Mutating a minibinder against a Sphingobacterium DUF2442 domain

A helical phenylalanine, with a leucine and an arginine close beside it, marks the binding site on this target, a DUF2442 domain-containing protein from Sphingobacterium. Nothing here is measured in a lab: both the structures and the verdict on each mutation come from computer prediction.

Target sequence: METPLPIKDLILFRLYTGKPIFELEIFENFTEDLTFLLEEKMIVPLNKYIQFDYPYDFELTERGLKHLFR

Starting minibinder, 93 residues: MPEVREATEEEKKELEKEVDEVEEEVKELLAEEEISPATKEAMIAALFDKALALLRRVKKVNLPELSQRLENAGRQLYEAFFAVDKVYMAEKQ

In silico complex, binder last:
Amino acid sequence: METPLPIKDLILFRLYTGKPIFELEIFENFTEDLTFLLEEKMIVPLNKYIQFDYPYDFELTERGLKHLFR
Amino acid sequence: MPEVREATEEEKKELEKEVDEVEEEVKELLAEEEISPATKEAMIAALFDKALALLRRVKKVNLPELSQRLENAGRQLYEAFFAVDKVYMAEKQ
């Protein structure tokens, strides 16, 4: 009923502040919003080894930073 | 995250107390004017982390009113973070 948290922006915020983003998985749209940020190139995976089943590190791109501070 | 059991009355009381404490910490931090902007931003981010950890615990026991209060607290912290940064950036320009 109240204002929902902007999960896309929270992901960017957590990365900017150096905090874990996967704690946000409690929100229903987390996976969808994470995927959106990757597709829009606002974040990129840090690990260069795709052989890991679970990417756990991301970094903000310039596009992501500009979106966060828009 | 696995969905979840009903909280006991003891758990409800303890979680409500923790939510009260987070809300009070938010009020005190947001009113603070005696620390540097960089320190305030760091403290806001840390308190958001604390609120999020508590929110994860509250969601495990299906207490939607407490969840909503923590989400509100988180939003206040999120917005305050950018208010501090925006003032700093404007003064530098």
């Amino acid at each position: 009923m109240e204002t929902p948290l902007p999960i896309k922006d929270l992901i960017l915020f957590r990365l900017y502040t150096g905090k874990p983003i996967f704690e946000l998985e409690i929100f229903e749209n987390f996976t969808e919003d994470l995927t959106f940020l990757l597709e829009e190139k606002m974040i990129v995976p840090l690990n260069k080894y795709i052989q890991f089943d679970y990417p756990y590190d991301f970094e903000l791109t310039e596009r992501g930073l500009k979106h966060l501070f828009r | 995250m696995p969905e979840v059991r009903e909280a006991t009355e003891e758990e409800k009381k303890e979680l409500e107390k923790e939510v009260d404490e987070v809300e009070e910490e938010v009020k005190e931090l947001l009113a603070e004017e005696e620390i540097s902007p960089a320190t305030k931003e760091a403290m806001i981010a840390a308190l958001f982390d604390k609120a999020l950890a508590l929110l994860r615990r509250v969601k495990k026991v299906n207490l939607p009113e407490l969840s909503q209060r923590l989400e509100n607290a988180g939003r206040q912290l999120y917005e305050a973070f950018f208010a501090v940064d925006k003032v700093y950036m404007a003064e530098k320009q």

That phenylalanine is the target's Phe13. The binder meets it with Phe48 from its second helix and Tyr78, Phe81 and Phe82 from its third. The second helix also runs past target Arg14 and along the stretch from Glu23 to Phe27, while the third spans from the target's N-terminal loop to Leu68 and Phe69. Each trial mutates the incumbent, the best binder so far, and is compared with it.

Trial 1 changes tyrosine 78 to lysine and phenylalanine 81 to aspartate, and the variant ranks far lower. In the incumbent both rings touch target Phe13, with Tyr78 also reaching the target's Asp9 and Leu10, and Phe81 its Tyr16 and Thr17. The variant cannot be placed reliably. Burying charges on this largely nonpolar surface is probably costly, though the two mutations cannot be judged separately.

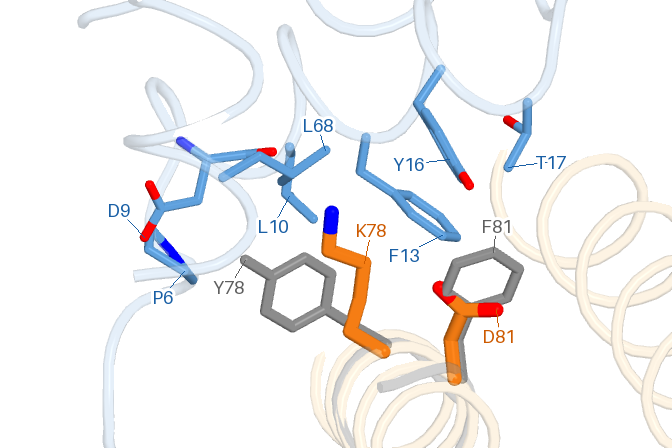
Tyrosine 78 to lysine and phenylalanine 81 to aspartate are laid onto the earlier pose, with old side chains gray, new ones orange and target residues, including Leu10, Phe13 and Tyr16, blue. In every panel, a dashed line is a polar contact in that particular model; some don't hold up in repeat predictions, and the text doesn't count them.

Trial 2 takes phenylalanine 48 to tryptophan and leucine 52 to glutamate, a pair predicted to be severely damaging. Phe48 normally lies against target Leu10, Phe13 and Arg14, and Leu52 against target Glu23 and Leu24. No dependable complex emerges. The larger ring may not fit, or the new carboxylate may be repelled by Glu23.

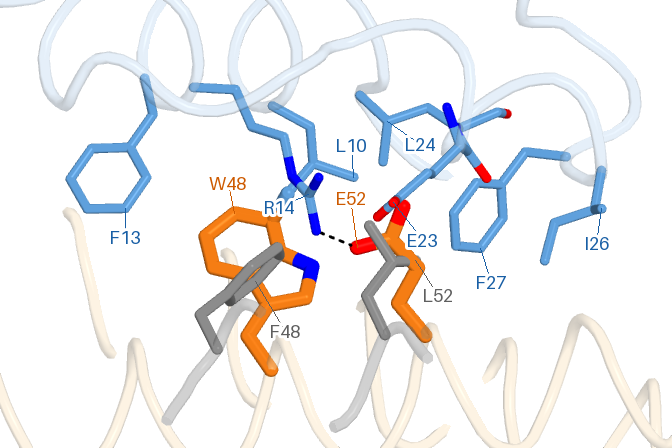
Phenylalanine 48 to tryptophan and leucine 52 to glutamate appear with target Leu10, Phe13, Arg14, Glu23 and Leu24.

In trial 3, glutamate 71 to threonine is predicted to be tolerated, with no real change in rank. This third-helix position trades contact with target Phe27 for Thr3, and binder Asp49 picks up target Lys19. A negative charge at 71 thus seems dispensable, but the incumbent stays.

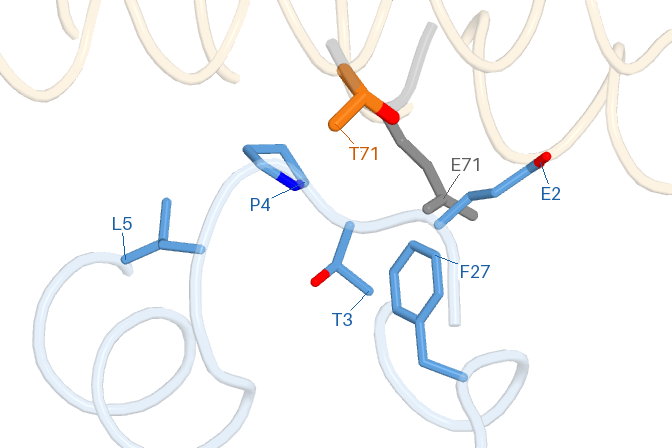
Glutamate 71 to threonine is shown near target Thr3, Leu5 and Phe27.

Trial 4 mutates phenylalanine 81 to asparagine, and computed binding goes down sharply. Without the ring that covers target Phe13, Tyr16 and Thr17, the binder's placement becomes uncertain. This single mutation isolates position 81, where a small polar group seems a poor substitute for a broad hydrophobic face even when it carries no charge.

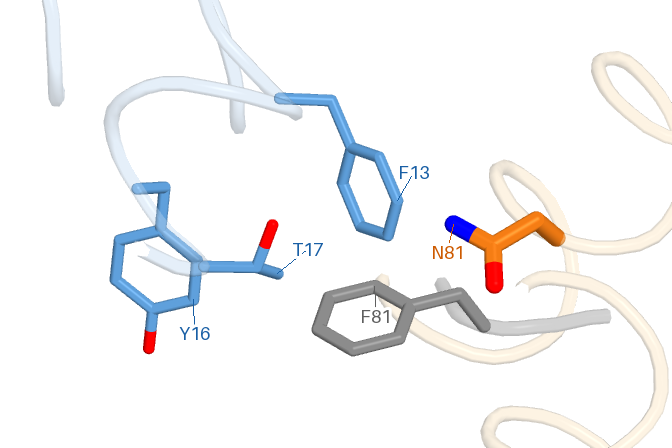
Phenylalanine 81 to asparagine is drawn beside target Phe13, Tyr16 and Thr17.

Trial 5 combines glutamate 71 to isoleucine with tyrosine 78 to phenylalanine and ranks about level with the incumbent. Ile71 touches target Leu5 instead of Phe27, while Phe78 keeps the tyrosine's partners and adds target Pro6. Binder Asp49 and Phe81 also gain target Lys19 and Phe69, respectively. Extra contacts need not raise the rank, and neither mutation is kept from this trial.

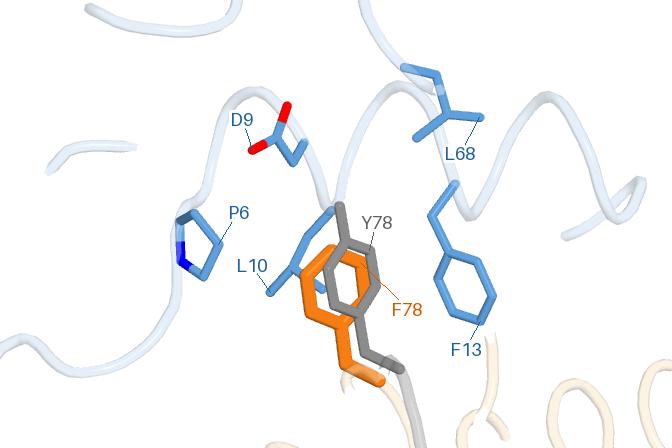
Tyrosine 78 to phenylalanine appears among target Pro6, Asp9, Leu10, Phe13 and Leu68.

Trial 6, phenylalanine 82 to isoleucine, outperforms the incumbent in silico and is carried forward. The old ring contacts target Phe13, Leu68 and Phe69, whereas the isoleucine here touches only Phe69. Meanwhile binder Phe81 reaches Phe69 too, and binder Arg75 gains a hydrogen bond to the backbone of target Thr3. A smaller hydrophobic side chain may let this aromatic-rich region settle more comfortably.

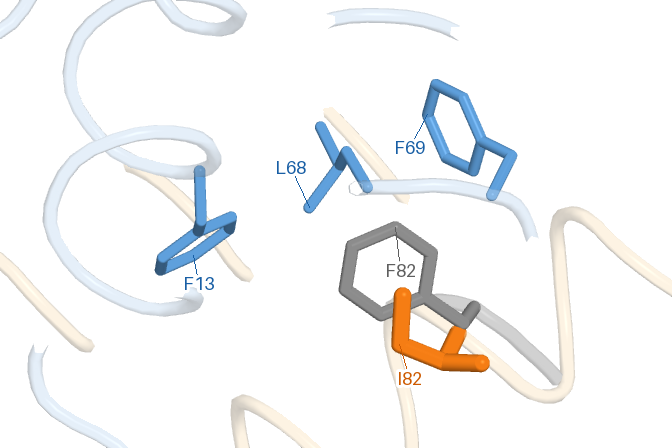
Phenylalanine 82 to isoleucine is shown with target Phe13, Leu68 and Phe69.

Trial 7 shortens glutamate 71 to aspartate, which is predicted to diminish binding greatly. Glu71 now rests against target Leu5 and Phe27, and aspartate hardly reaches either. Since threonine and isoleucine are tolerated in the earlier background, length alone is an unlikely explanation. Aspartate may offer too little nonpolar surface while holding its charge near hydrophobic neighbours.

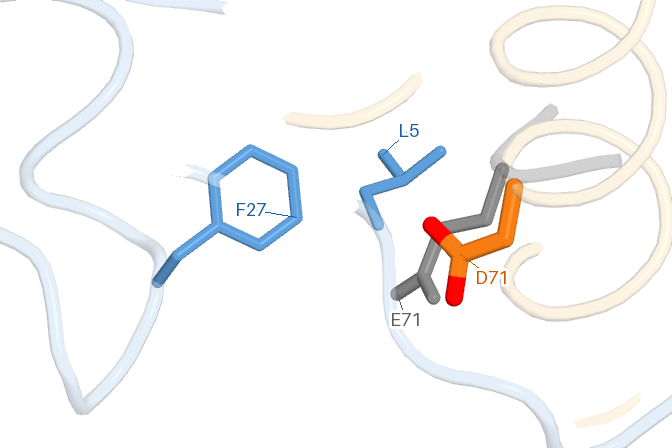
Glutamate 71 to aspartate is drawn with target Leu5 and Phe27.

Trial 8 changes methionine 1 to phenylalanine, and computed binding is essentially unchanged. Neither side chain, in the loop at the binder's N terminus, makes lasting contact with the target, so there is little for the swap to affect. Methionine stays.

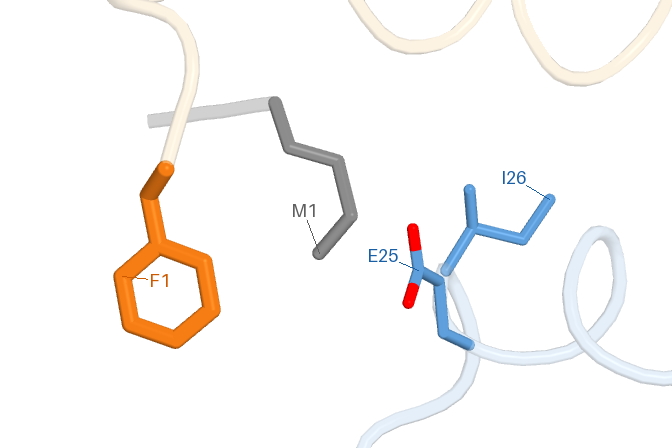
Methionine 1 to phenylalanine is shown with target Glu25 and Ile26.

In trial 9, phenylalanine 48 to lysine underperforms badly in silico. The ring that fits against target Leu10, Phe13 and Arg14 is gone, and the prediction settles on no trustworthy arrangement. Lysine probably both covers the hydrophobic patch poorly and brings a positive charge too near Arg14.

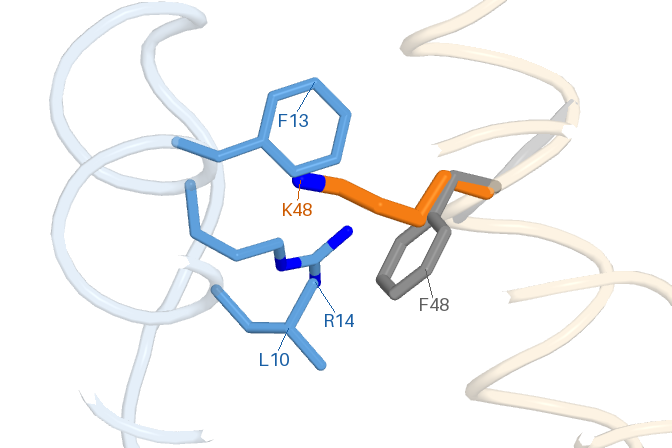
Phenylalanine 48 to lysine is laid onto the earlier pose beside target Leu10, Phe13 and Arg14.

Trial 10 mutates alanine 46 to aspartate and is predicted to boost binding. The alanine, on the second helix, has no stable target partner, but the aspartate forms a salt bridge with target Lys19. The likely benefit is a complementary charge pair added without sacrificing existing packing. Asp46 joins the incumbent.

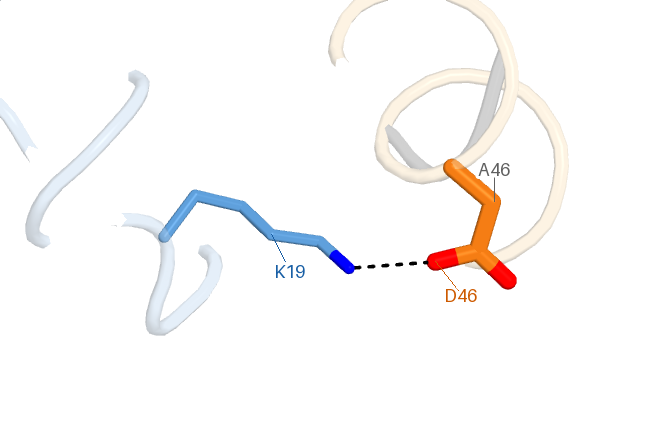
Alanine 46 to aspartate appears next to target Lys19.

Trial 11 makes the mutation of tyrosine 78 to phenylalanine alone, and it ranks higher and is kept. The ring retains target Pro6, Asp9, Leu10 and Phe13 and adds Leu68, so losing the hydroxyl plausibly suits this mostly nonpolar setting. The level result in trial 5 involves both a companion mutation and a different background, either of which could mask the benefit.

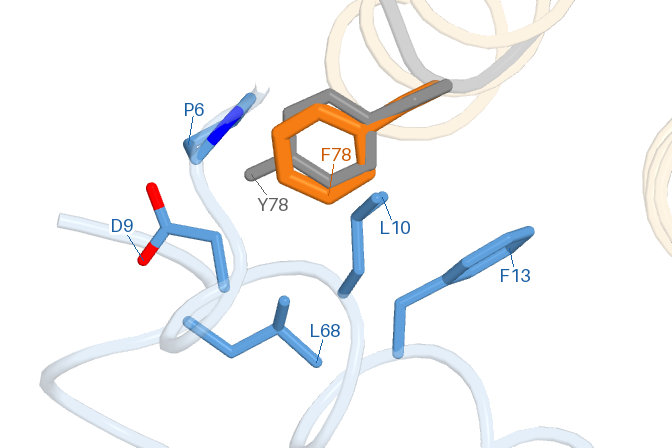
Tyrosine 78 to phenylalanine is drawn with target Pro6, Leu10, Phe13 and Leu68.

Trial 12 pairs arginine 56 to valine with phenylalanine 81 to methionine, and computed binding drops steeply. Valine still touches target Ile26 but loses the arginine's hydrogen bond to the backbone of target Glu23. Methionine keeps target Phe13 while giving up Tyr16, Thr17 and Phe69. New hydrogen bonds from binder Glu41 and Asp85 to target Tyr16 evidently do not compensate, and either mutation could be responsible.

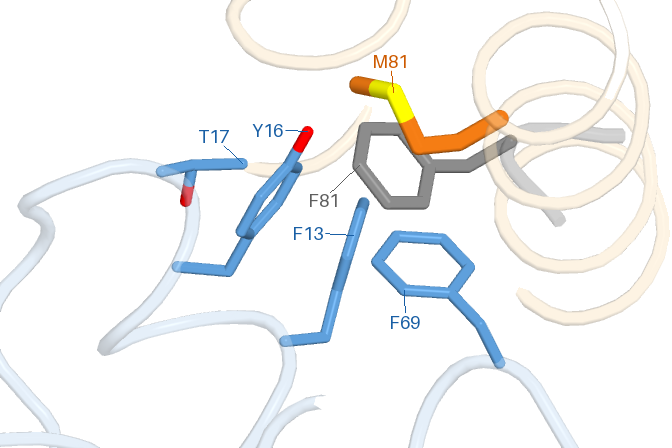
Phenylalanine 81 to methionine is shown against target Phe13, Tyr16, Thr17 and Phe69.

Trial 13 introduces arginine 56 to proline and glutamate 71 to aspartate, and ranks far lower. There is no reliable complex to inspect. Proline cannot donate the hydrogen bond to target Glu23 and may distort the second helix, but Asp71 is already damaging alone in trial 7, so the proline's share is unknown.

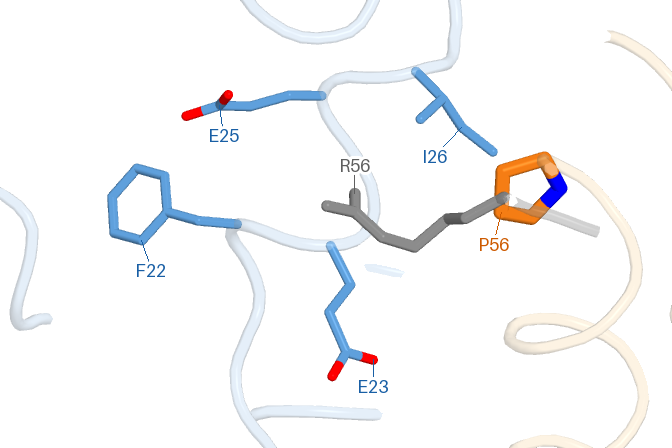
Arginine 56 to proline appears near target Phe22, Glu23, Glu25 and Ile26.

In trial 14, aspartate 49 to proline with isoleucine 82 to threonine is predicted to be highly damaging. In the incumbent, Asp49 forms a salt bridge with target Arg14, and Ile82 now sits against target Leu68 and Phe69. The variant's position is unresolved. A missing charge pair, a strained helix and a more polar residue at 82 are all plausible causes.

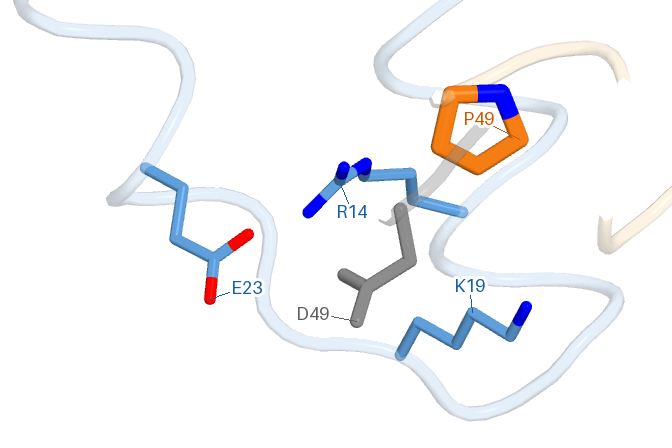
Aspartate 49 to proline is drawn beside target Arg14, Lys19 and Glu23.

Trial 15, leucine 52 to arginine, underperforms by a wide margin in silico. Leucine nestles against target Glu23 and Leu24, and although arginine might seem a natural partner for that glutamate, no convincing complex forms. The spot probably needs compact nonpolar packing, and nearby target Arg14 may repel another positive charge.

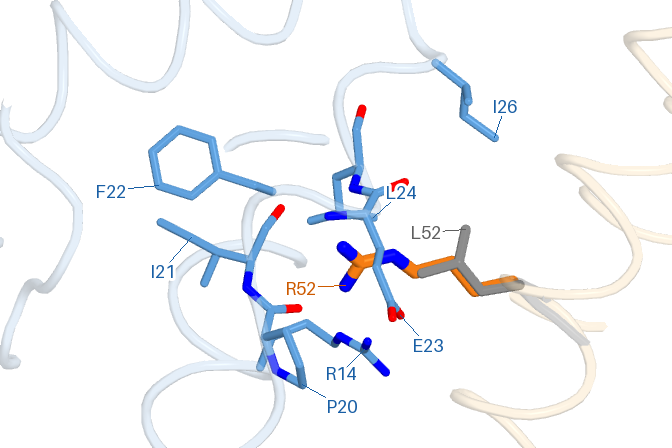
Leucine 52 to arginine is laid onto the earlier pose near target Arg14, Glu23, Leu24 and Ile26.

Trial 16 changes phenylalanine 48 to serine and arginine 75 to tyrosine, and the design ranks much lower. Serine keeps target Phe13 but loses Leu10 and Arg14. Tyrosine stays against target Leu5 without the arginine's hydrogen bond to the Thr3 backbone. Binder Phe78 also loses target Pro6 and Leu10, suggesting that the pair loosens the interface beyond its own positions.

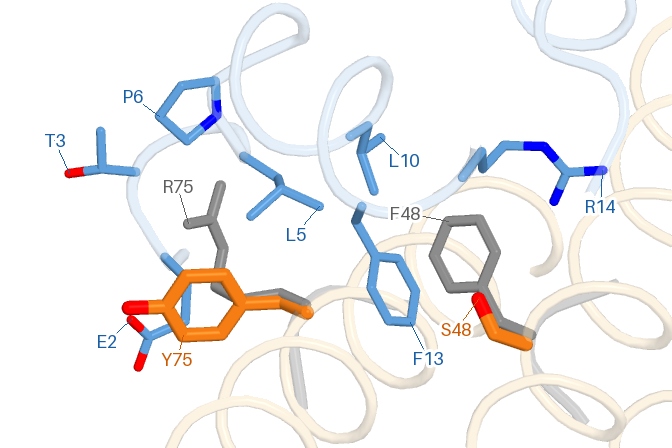
Phenylalanine 48 to serine and arginine 75 to tyrosine appear with target Thr3, Leu5, Leu10, Phe13 and Arg14.

Trial 17 takes glutamate 41 to methionine and aspartate 85 to glycine, a combination predicted to be advantageous. Glu41 has no persistent target contact, whereas Met41 reaches target Phe69. Asp85 touches that same ring, which glycine only grazes. Exchanging an acidic neighbour of Phe69 for a hydrophobic one makes chemical sense, but neither mutation can take the credit alone. Both are carried forward.

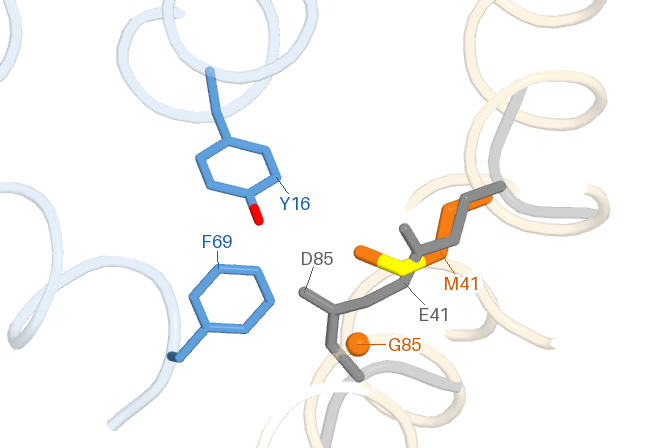
Glutamate 41 to methionine and aspartate 85 to glycine are shown with target Tyr16 and Phe69.

Trial 18 mutates leucine 52 to asparagine and isoleucine 82 to arginine, and is predicted to diminish binding markedly. The binder shifts, and Asn52 leaves target Glu23 and Leu24. Arg82 forms a hydrogen bond to the backbone of target Leu68 but lies near the like-charged target Arg70. The salt bridges to target Arg14 and Lys19 disappear. The two hydrophobic residues, singly or together, probably help hold the helices in register.

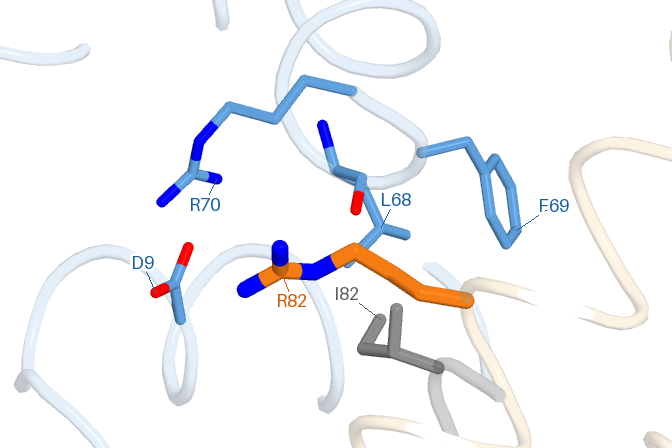
Isoleucine 82 to arginine is drawn near target Asp9, Leu68, Phe69 and Arg70.

The best design overall is the incumbent from trial 17, which carries Met41, Asp46, Phe78, Ile82 and Gly85. It ranks far higher than the start, and its interface is predicted with confidence.

Final sequence: MPEVREATEEEKKELEKEVDEVEEEVKELLAEEEISPATKMAMIADLFDKALALLRRVKKVNLPELSQRLENAGRQLFEAFIAVGKVYMAEKQ

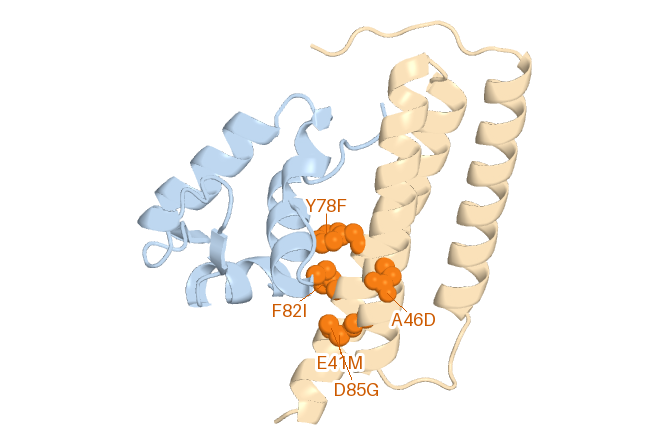
The whole final complex shows the target in pale blue and the binder in pale orange, with side chains that differ from the start as orange spheres.

Against this target, the predictions favor a hydrophobic core in which binder Phe48, Phe78 and Phe81 surround target Phe13. Beside it they favor leucine at 52 against target Leu24, and isoleucine over phenylalanine at 82 against target Leu68 and Phe69. Methionine at 41 and glycine at 85 suit the surroundings of Phe69, though they are supported only as a pair.

Around that core, the predictions favor aspartate at 46 opposite target Lys19 and a side chain with some nonpolar surface at 71. The best design also keeps Asp49 paired with target Arg14, and Arg56 and Arg75 bonded to the target's backbone, although no trial isolates these residues. The changes to avoid are charged or small polar residues at 48, 52 and 81, and aspartate at 71. On the weaker evidence of paired mutations, the predictions also disfavor lysine at 78, polar residues at 82 and proline within the second helix.